The target is a bacterial abasic site processing protein.

Target sequence: MDGTCNFYRLKTDVRDYFDALAASEGTANTLSVEKDYAAPGKPGYVVRLENGQRVLSTMRWGFPTRKPRKRPAREGELPFLYDWWTNARNMQSNMWRTWLARPEQRCLMPFTRFAEPKASADRQGPGDTNWWFTAEDQPVPCFAGVWKVDHDHDRVYAFCTTEPNPLVAPKHPKAMPVILLAEDHERWLTAPADQVMDLLAPYPSQLIQVE

Starting binder, a 67-residue minibinder: MVTVSAYVDDEPLTSYASDDALEAFEAVLAVIRENDADDATVIVQTPDGDLWKYDYDDFVDLVEEAE

Computed backbone of the complex, before any changes:
């Protein structure tokens, strides 16, 4: 249904984040990021402002949404299902503007590569299920993210989306993640909302590679 | 404050916020029906910040329960 990036890779060695993103260790980081990938509802690293300083935080990827069951809950089941909303779609929506409006609720989402599913006609065999995209112009490229505290899951995050650039569009025509130029990281983390809307734009095709 | 947002194929159709939940539900349902958008997904943000996701049939049930 929501066929935009639901899988990306990231480094587990945080030294690169401290160096390249000018971040320090954050407070209350209770999650372990043990895998070099992120998936819906699973831990990942972000960089956010805490008391005016860039800090590395651990959070779960996706805003948890609750949806009614189609059948009654069985004993031991929750009365609803969770769905993890991994991207901040429809930025014109009143809902997402809430978190976008507050610079302290924005974050950088470091990644090494991100996936979009291949149509079956494009697959070269079993296990060839994804196109993989990289941005090798930066040592640590980042999506533009937003985050909040969820009362059940603590800190959660999602990336913003935009229309796809010409490289991505033939492979995924609906959307792509917003990737920030390195010089735009500070503005994304600090500026008023009306000064970051231009950043919600596709990364230049010339700076993205596909595998 | 309850915020209700409807989407078709991940594109925004409408959004409405109110302290009266039934008002917001009915306003969004009317737009869905005016557009014959029975494939809509509806997101409801409750005052405590929780997000609920309904397909059209579940949203109709929600509206009926609130009446």
């Amino acid at each position: 249904m929501d066929g935009t990036c639901n899988f990306y890779r990231l480094k587990t060695d945080v030294r690169d984040y401290f160096d390249a993103l000018a971040a320090s260790e954050g407070t209350a980081n209770t999650l372990s990021v043990e895998k070099d990938y992120a998936a819906p509802g699973k831990p990942g690293y972000v960089v956010r402002l805490e008391n005016g300083q860039r800090v590395l935080s651990t959070m779960r990827w996706g805003f948890p949404t609750r949806k009614p069951r189609k059948r009654p809950a069985r004993e031991g089941e929750l009365p609803f299902l969770y769905d993890w909303w991994t991207n901040a779609r429809n930025m014109q929506s009143n809902m997402w503007r809430t978190w976008l409006a507050r610079p302290e609720q924005r974050c950088l989402m470091p990644f090494t590569r991100f996936a979009e599913p291949k149509a079956s006609a494009d697959r070269q065999g079993p296990g060839d299920t994804n196109w993989w995209f990289t941005a090798e112009d930066q040592p640590v490229p980042c999506f533009a993210g937003v985050w909040k505290v969820d009362h059940d899951h603590d800190r959660v995050y999602a990336f913003c989306t935009t229309e796809p650039n010409p490289l991505v569009a033939p492979k995924h025509p609906k959307a792509m993640p917003v990737i920030l130029l390195a010089e735009d990281h500070e503005r994304w983390l600090t500026a008023p909302a009306d000064q970051v809307m231009d950043l919600l734009a596709p990364y230049p095709s010339q700076l993205i590679q596909v595998e | 404050m309850v915020t209700v947002s409807a989407y078709v194929d991940d594109e925004p159709l409408t959004s409405y916020a109110s302290d009266d939940a039934l008002e917001a539900f009915e306003a969004v349902l009317a737009v869905i029906r005016e557009n014959d958008a029975d494939d809509a997904t509806v997101i409801v943000q409750t005052p405590d910040g929780d997000l609920w996701k309904y397909d059209y049939d579940d949203f109709v049930d929600l509206v009926e329960e609130a009446e």

All structures and binding outcomes here are computer predictions, and none comes from a laboratory measurement.

## Variant 1: Ile43Phe

With Ile43Phe, in the binder's third strand, the design is predicted to bind worse. Neither the starting design nor this variant settles into a reliable position on the target, so there are no contacts to explain the difference. The starting sequence remains the working design.

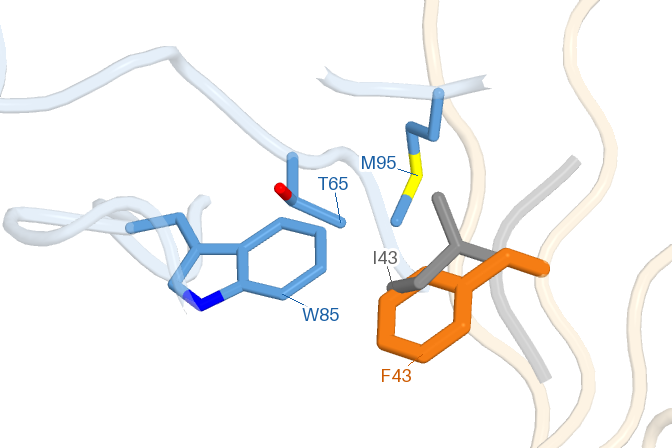
Ile43Phe near target Thr65, Trp85 and Met95, with the old side chain in gray, the new one in orange and target residues in blue. Throughout, dashed lines are the polar contacts of just the one model drawn; the text counts only contacts that most of the models share.

## Variant 2: Gln45Met

Gln45Met, further along that strand, is predicted to bind better. The binder now takes up a defined position, with Met45 resting against target Trp99. A flexible, nonpolar methionine probably suits the tryptophan ring better than a polar amide does. This variant becomes the working design.

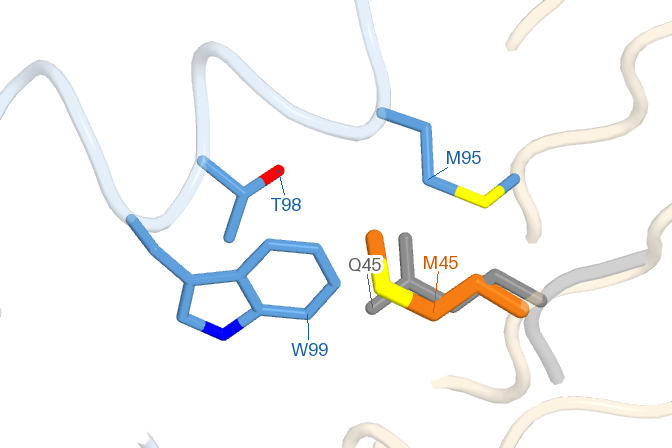
Gln45Met with target Met95, Thr98 and Trp99.

## Variant 3: Glu26Arg

Glu26Arg, in the binder's first helix, leaves predicted binding about the same. Neither side chain makes lasting contact with the target, which is probably why reversing the charge matters so little. Binder Ser15 gains a contact with target Asn94, without evident benefit. The mutation is not kept.

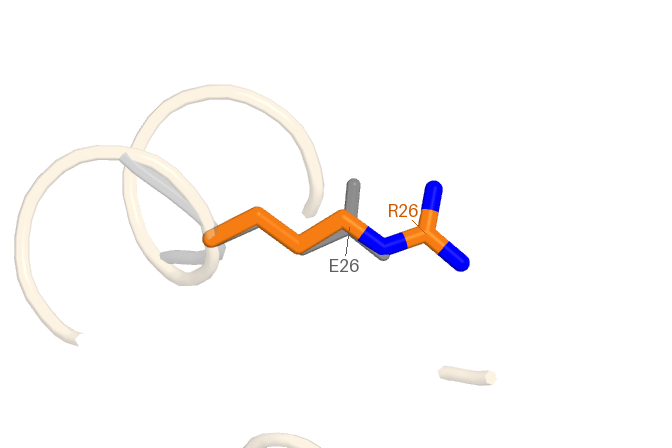
Glu26Arg, with no target residue near enough to be drawn.

## Variant 4: Thr3Ile

Replacing Thr3 with isoleucine in the first strand gives a variant predicted to bind better. Threonine only grazes the target's helical residues Asn94 and Met95, whereas isoleucine sits firmly against both. The larger, nonpolar side chain appears to fill this space better, although binder Asp58 loses its contact with target Pro68. Ile3 is carried forward.

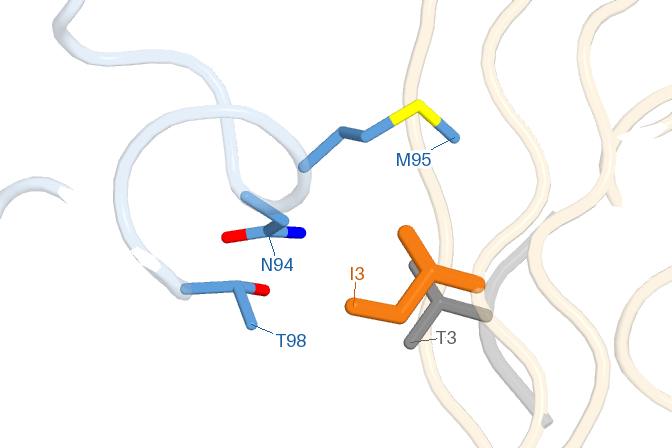
Thr3Ile with target Asn94, Met95 and Thr98.

## Variant 5: Ser15Gln

The second-strand mutation Ser15Gln is predicted to bind worse. Serine only brushes target Asn94 and Met95, while glutamine lies against Asn94 and hydrogen bonds to Ser93 and to Asn94, including its backbone. Binder Lys53 and Asp58 also gain contacts, with target Thr65 and Pro68 respectively.

However, binder Ile3 loses target Asn94, and binder Tyr7 loses target Trp85. The longer side chain may shift the binder, trading useful packing for hydrogen bonds. Ser15 stays.

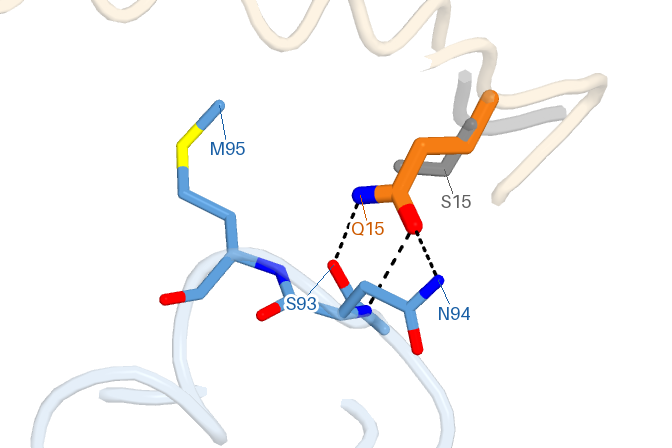
Ser15Gln with target Ser93, Asn94 and Met95.

## Variant 6: Asp50His

Asp50His, in the fourth strand, is predicted to bind far worse. Aspartate lies against target Arg66, forms a salt bridge with it and hydrogen bonds to target His151, though it also sits near the like charge of target Asp150. With histidine, the binder has no dependable placement at all, so we cannot tell whether lost interactions or the ring itself are responsible. The mutation is dropped.

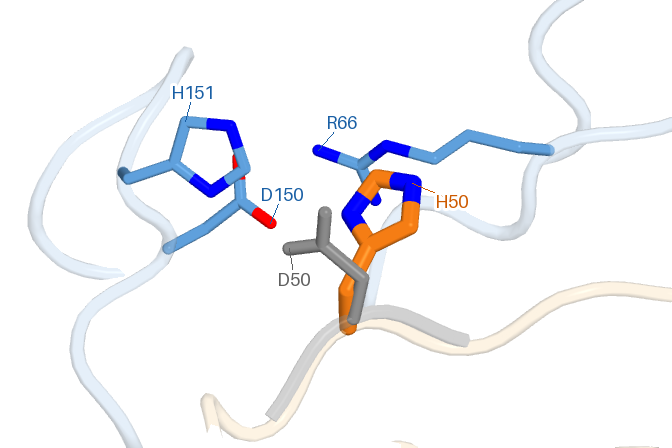
Asp50His, laid onto the earlier design's pose, with target Arg66, Asp150 and His151.

## Variant 7: Ser5Asp

Back in the first strand, Ser5Asp is predicted to bind better. Where serine makes only glancing contact with target Met95, aspartate leans on it and hydrogen bonds to target Ser93. Binder Ser15 also gains hydrogen bonds to target Asn94, and binder Met45 reaches target Met95. The carboxylate, a good hydrogen bond acceptor, plausibly helps seat the binder against this helix. Asp5 joins the working design.

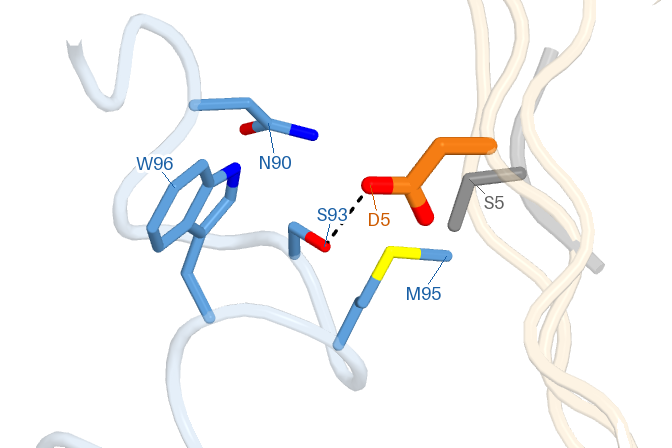
Ser5Asp with target Asn90, Ser93, Met95 and Trp96.

## Variant 8: Asp50Ile

A different mutation at position 50, Asp50Ile, is predicted to bind better and is kept. Isoleucine still touches target Arg66 but gives up the salt bridge and the hydrogen bond to His151, and it puts no negative charge near Asp150. Binder Trp52 gains target Pro68, while binder Met45 loses target Met95.

The salt bridge is evidently dispensable. Histidine also removes the negative charge, so relief from repulsion cannot be the whole explanation. More likely, a nonpolar side chain that favors strands fits well along the hydrocarbon part of Arg66.

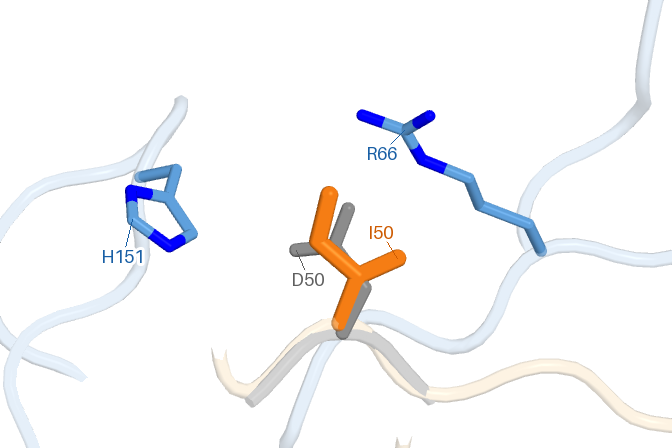
Asp50Ile with target Arg66 and His151.

## Variant 9: Asp5Glu and Asp58Glu

Together, Asp5Glu and Asp58Glu make no real difference to predicted binding. Glu5 keeps its interactions with target Ser93 and Met95 and adds hydrogen bonds to the backbone of Asn94 and Met95. Glu58, in the second helix, retains the salt bridge with target Lys70 and also touches Pro68. Binder Met45 and Lys53 pick up target Met95 and Lys67 respectively. The added contacts may be offset by the cost of ordering longer side chains. Both aspartates stay.

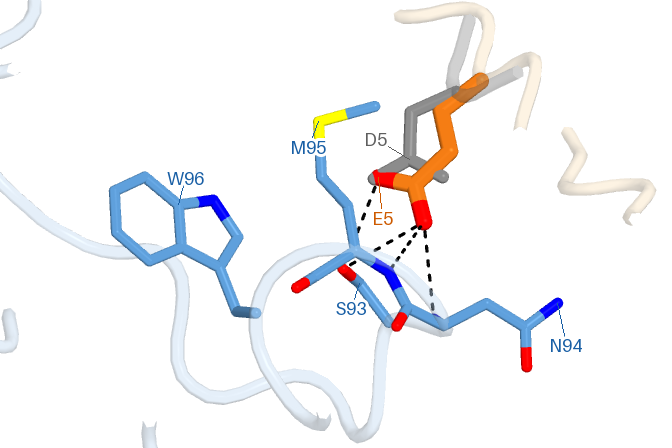
Asp5Glu with target Ser93, Asn94, Met95 and Trp96.

## Variant 10: Tyr54Met

With Tyr54Met in the fourth strand, the binder is predicted to bind far worse. Tyrosine rests on target Pro68, but methionine finds no stable partner, and a new contact between binder Lys53 and target Thr65 does not compensate. Aromatic rings stack well against proline, and a flexible chain probably cannot replace that flat surface. The working design retains Tyr54.

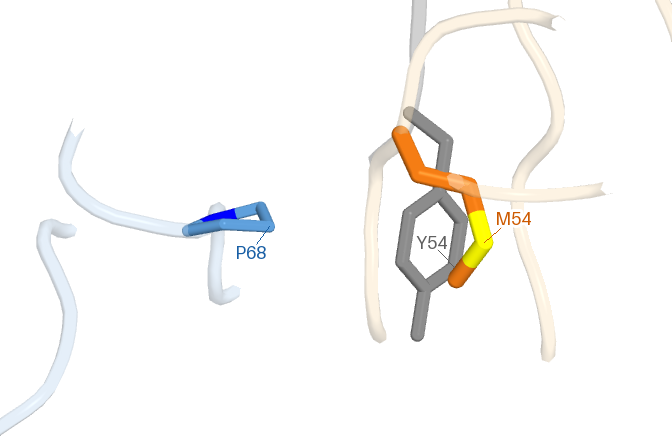
Tyr54Met with target Pro68.

## Variant 11: Asp10Tyr and Lys53Leu

The variant combining Asp10Tyr and Lys53Leu is predicted to bind far worse. In the working design, the loop residue Asp10 touches target Met1 and forms a salt bridge with Lys174. Binder Lys53 makes a backbone hydrogen bond with target Arg66 and a salt bridge with Asp83. The mutations remove both charges, and the binder no longer docks convincingly. Either or both could be responsible, and neither is kept.

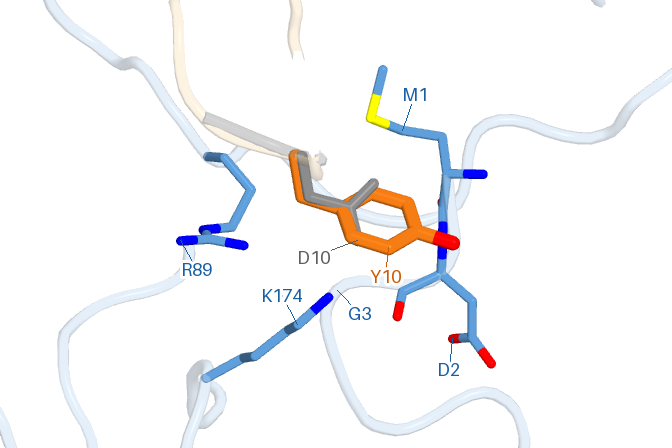
Asp10Tyr, laid onto the earlier design's pose, with target Met1, Asp2, Gly3, Arg89 and Lys174.

## Variant 12: Asp10Asn and Leu51Phe

Asp10Asn paired with Leu51Phe is predicted to bind worse. Asn10 exchanges target Met1 and the Lys174 salt bridge for hydrogen bonds involving target Asp2 and Arg89. In the fourth strand, Leu51 nestles among target Phe63, Thr65 and Met95, with its backbone bonded to that of Arg66. Phenylalanine keeps all this and also reaches Trp85 and Trp99.

Binder Met45 gains target Met95, but binder Trp52 loses target Pro68. Crowding by the ring or the lost charge could explain the result, and this variant cannot separate them. It is set aside.

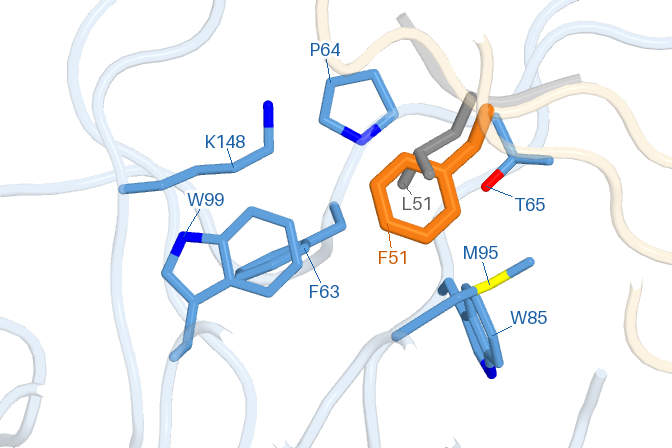
Leu51Phe with target Phe63, Thr65, Trp85, Met95 and Trp99 among its neighbors.

## Variant 13: Leu51Ile and Asp58Asn

Combining Leu51Ile with Asp58Asn also gives a design predicted to bind worse. Ile51 keeps the backbone bond and the contact with target Thr65, but trades Phe63 and Met95 for Trp85. Asn58 touches target Pro68 and can no longer form a salt bridge with Lys70. Altered packing, the missing charge or both may be the cause. The working design is unchanged.

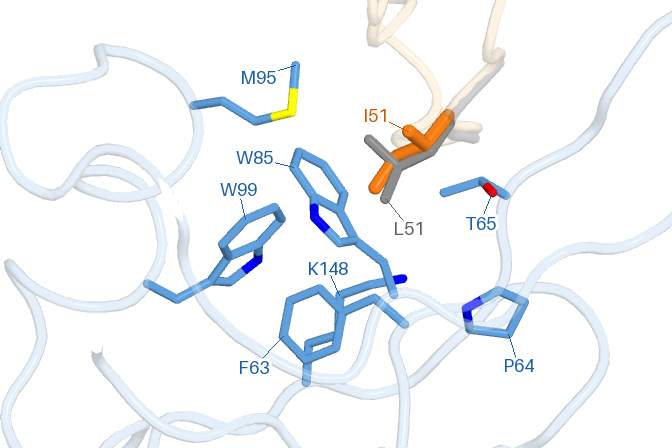
Leu51Ile with target Phe63, Thr65, Trp85 and Met95 among its neighbors.

## Variant 14: Val2Thr and Ile43Phe

With Val2Thr and Ile43Phe, the binder is predicted to bind better, and both mutations are carried forward. Position 2, in the first strand, has no persistent target contact with either residue. Ile43 touches target Met95, while phenylalanine spans Thr65, Trp85 and Met95. Binder Asp10 also gains a contact with target Asp2.

The broader ring is a plausible source of the gain, though the pairing leaves that unproven. Ile43Phe alone is unfavorable in the starting design, so its value may depend on a binder that is already well seated.

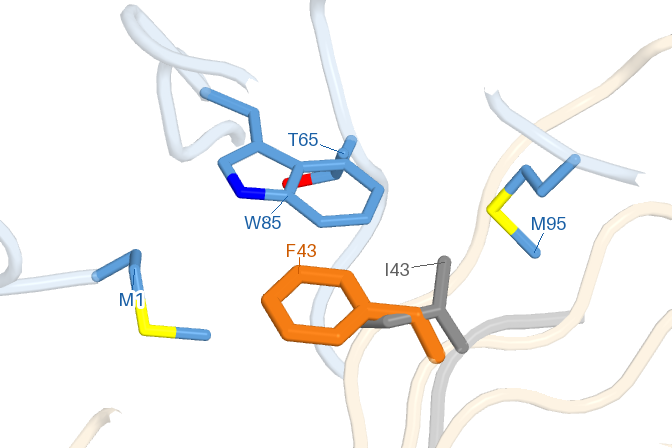
Ile43Phe with target Met1, Thr65, Trp85 and Met95.

## Variant 15: Asp10Gly and Phe25Tyr

Predicted binding holds roughly level with Asp10Gly and Phe25Tyr. Asp10 by now lies against target Met1, Asp2, Gly3 and Arg89, with hydrogen bonds to Asp2 and Arg89. Glycine merely skims Asp2, and binder Tyr7 loses target Arg89. Position 25, in the first helix, makes no sustained target contact either way. The loop's contacts may be worth less than they appear, unless Tyr25 somehow compensates. Neither mutation is adopted.

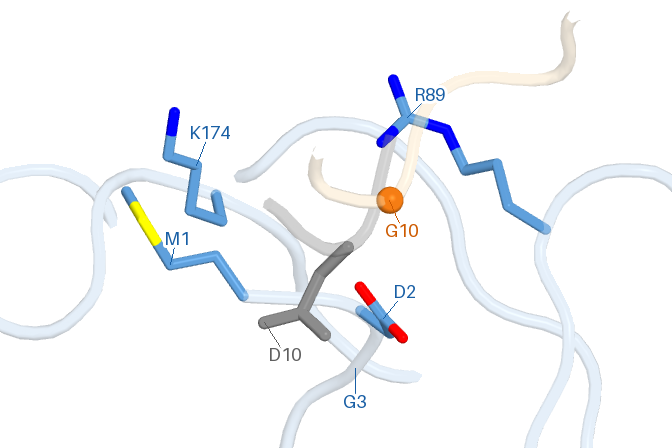
Asp10Gly with target Met1, Asp2, Gly3, Arg89 and Lys174.

## Variant 16: Leu51Gln

On its own, Leu51Gln is predicted to bind worse. Glutamine keeps target Phe63, Thr65 and the backbone bond to Arg66, and adds hydrogen bonds to Thr65 and Lys148. Binder Met45 and Trp52 gain target Met95 and Lys67 respectively, but binder positions 51 and 43 both lose Met95. The new bonds probably fail to repay the cost of placing an amide in a largely nonpolar site. Leucine stays.

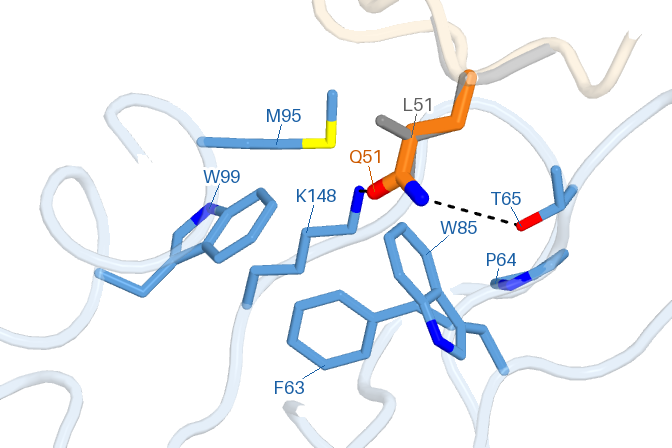
Leu51Gln with target Phe63, Thr65, Met95 and Lys148 among its neighbors.

## What the target asks of a binder

The best design is variant 14, which carries Val2Thr, Thr3Ile, Ser5Asp, Ile43Phe, Gln45Met and Asp50Ile. It has a confidently modelled interface and is predicted to bind far better than the starting design.

Final sequence: MTIVDAYVDDEPLTSYASDDALEAFEAVLAVIRENDADDATVFVMTPDGILWKYDYDDFVDLVEEAE

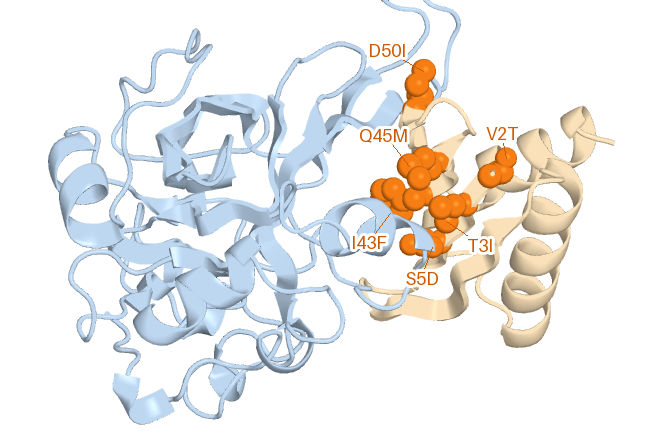
The final complex, with the target in pale blue, the binder in pale orange and side chains that differ from the start as orange spheres.

The predictions favor nonpolar side chains around target Met95, Trp85 and Trp99, supplied by binder Ile3, Phe43, Met45 and Leu51. Shape seems to matter too: every variant replacing Leu51 fares worse, although only glutamine is tested alone. Beside this patch, they favor an acidic residue at binder position 5 to bond with target Ser93, and small serine over glutamine at position 15.

Along the fourth strand, the favored arrangement has the backbone of binder Leu51 and Lys53 bonded to target Arg66, isoleucine at position 50, and the aromatic rings of Trp52 and Tyr54 against target Pro68. Salt bridges complete the modelled interface, joining binder Asp9 to target Lys174, binder Lys53 to target Asp83, and binder Asp55 and Asp58 to target Lys70, though their individual worth is untested.

The predictions argue against histidine at position 50, giving up the ring at position 54, and adding hydrogen bonds at the expense of nonpolar packing.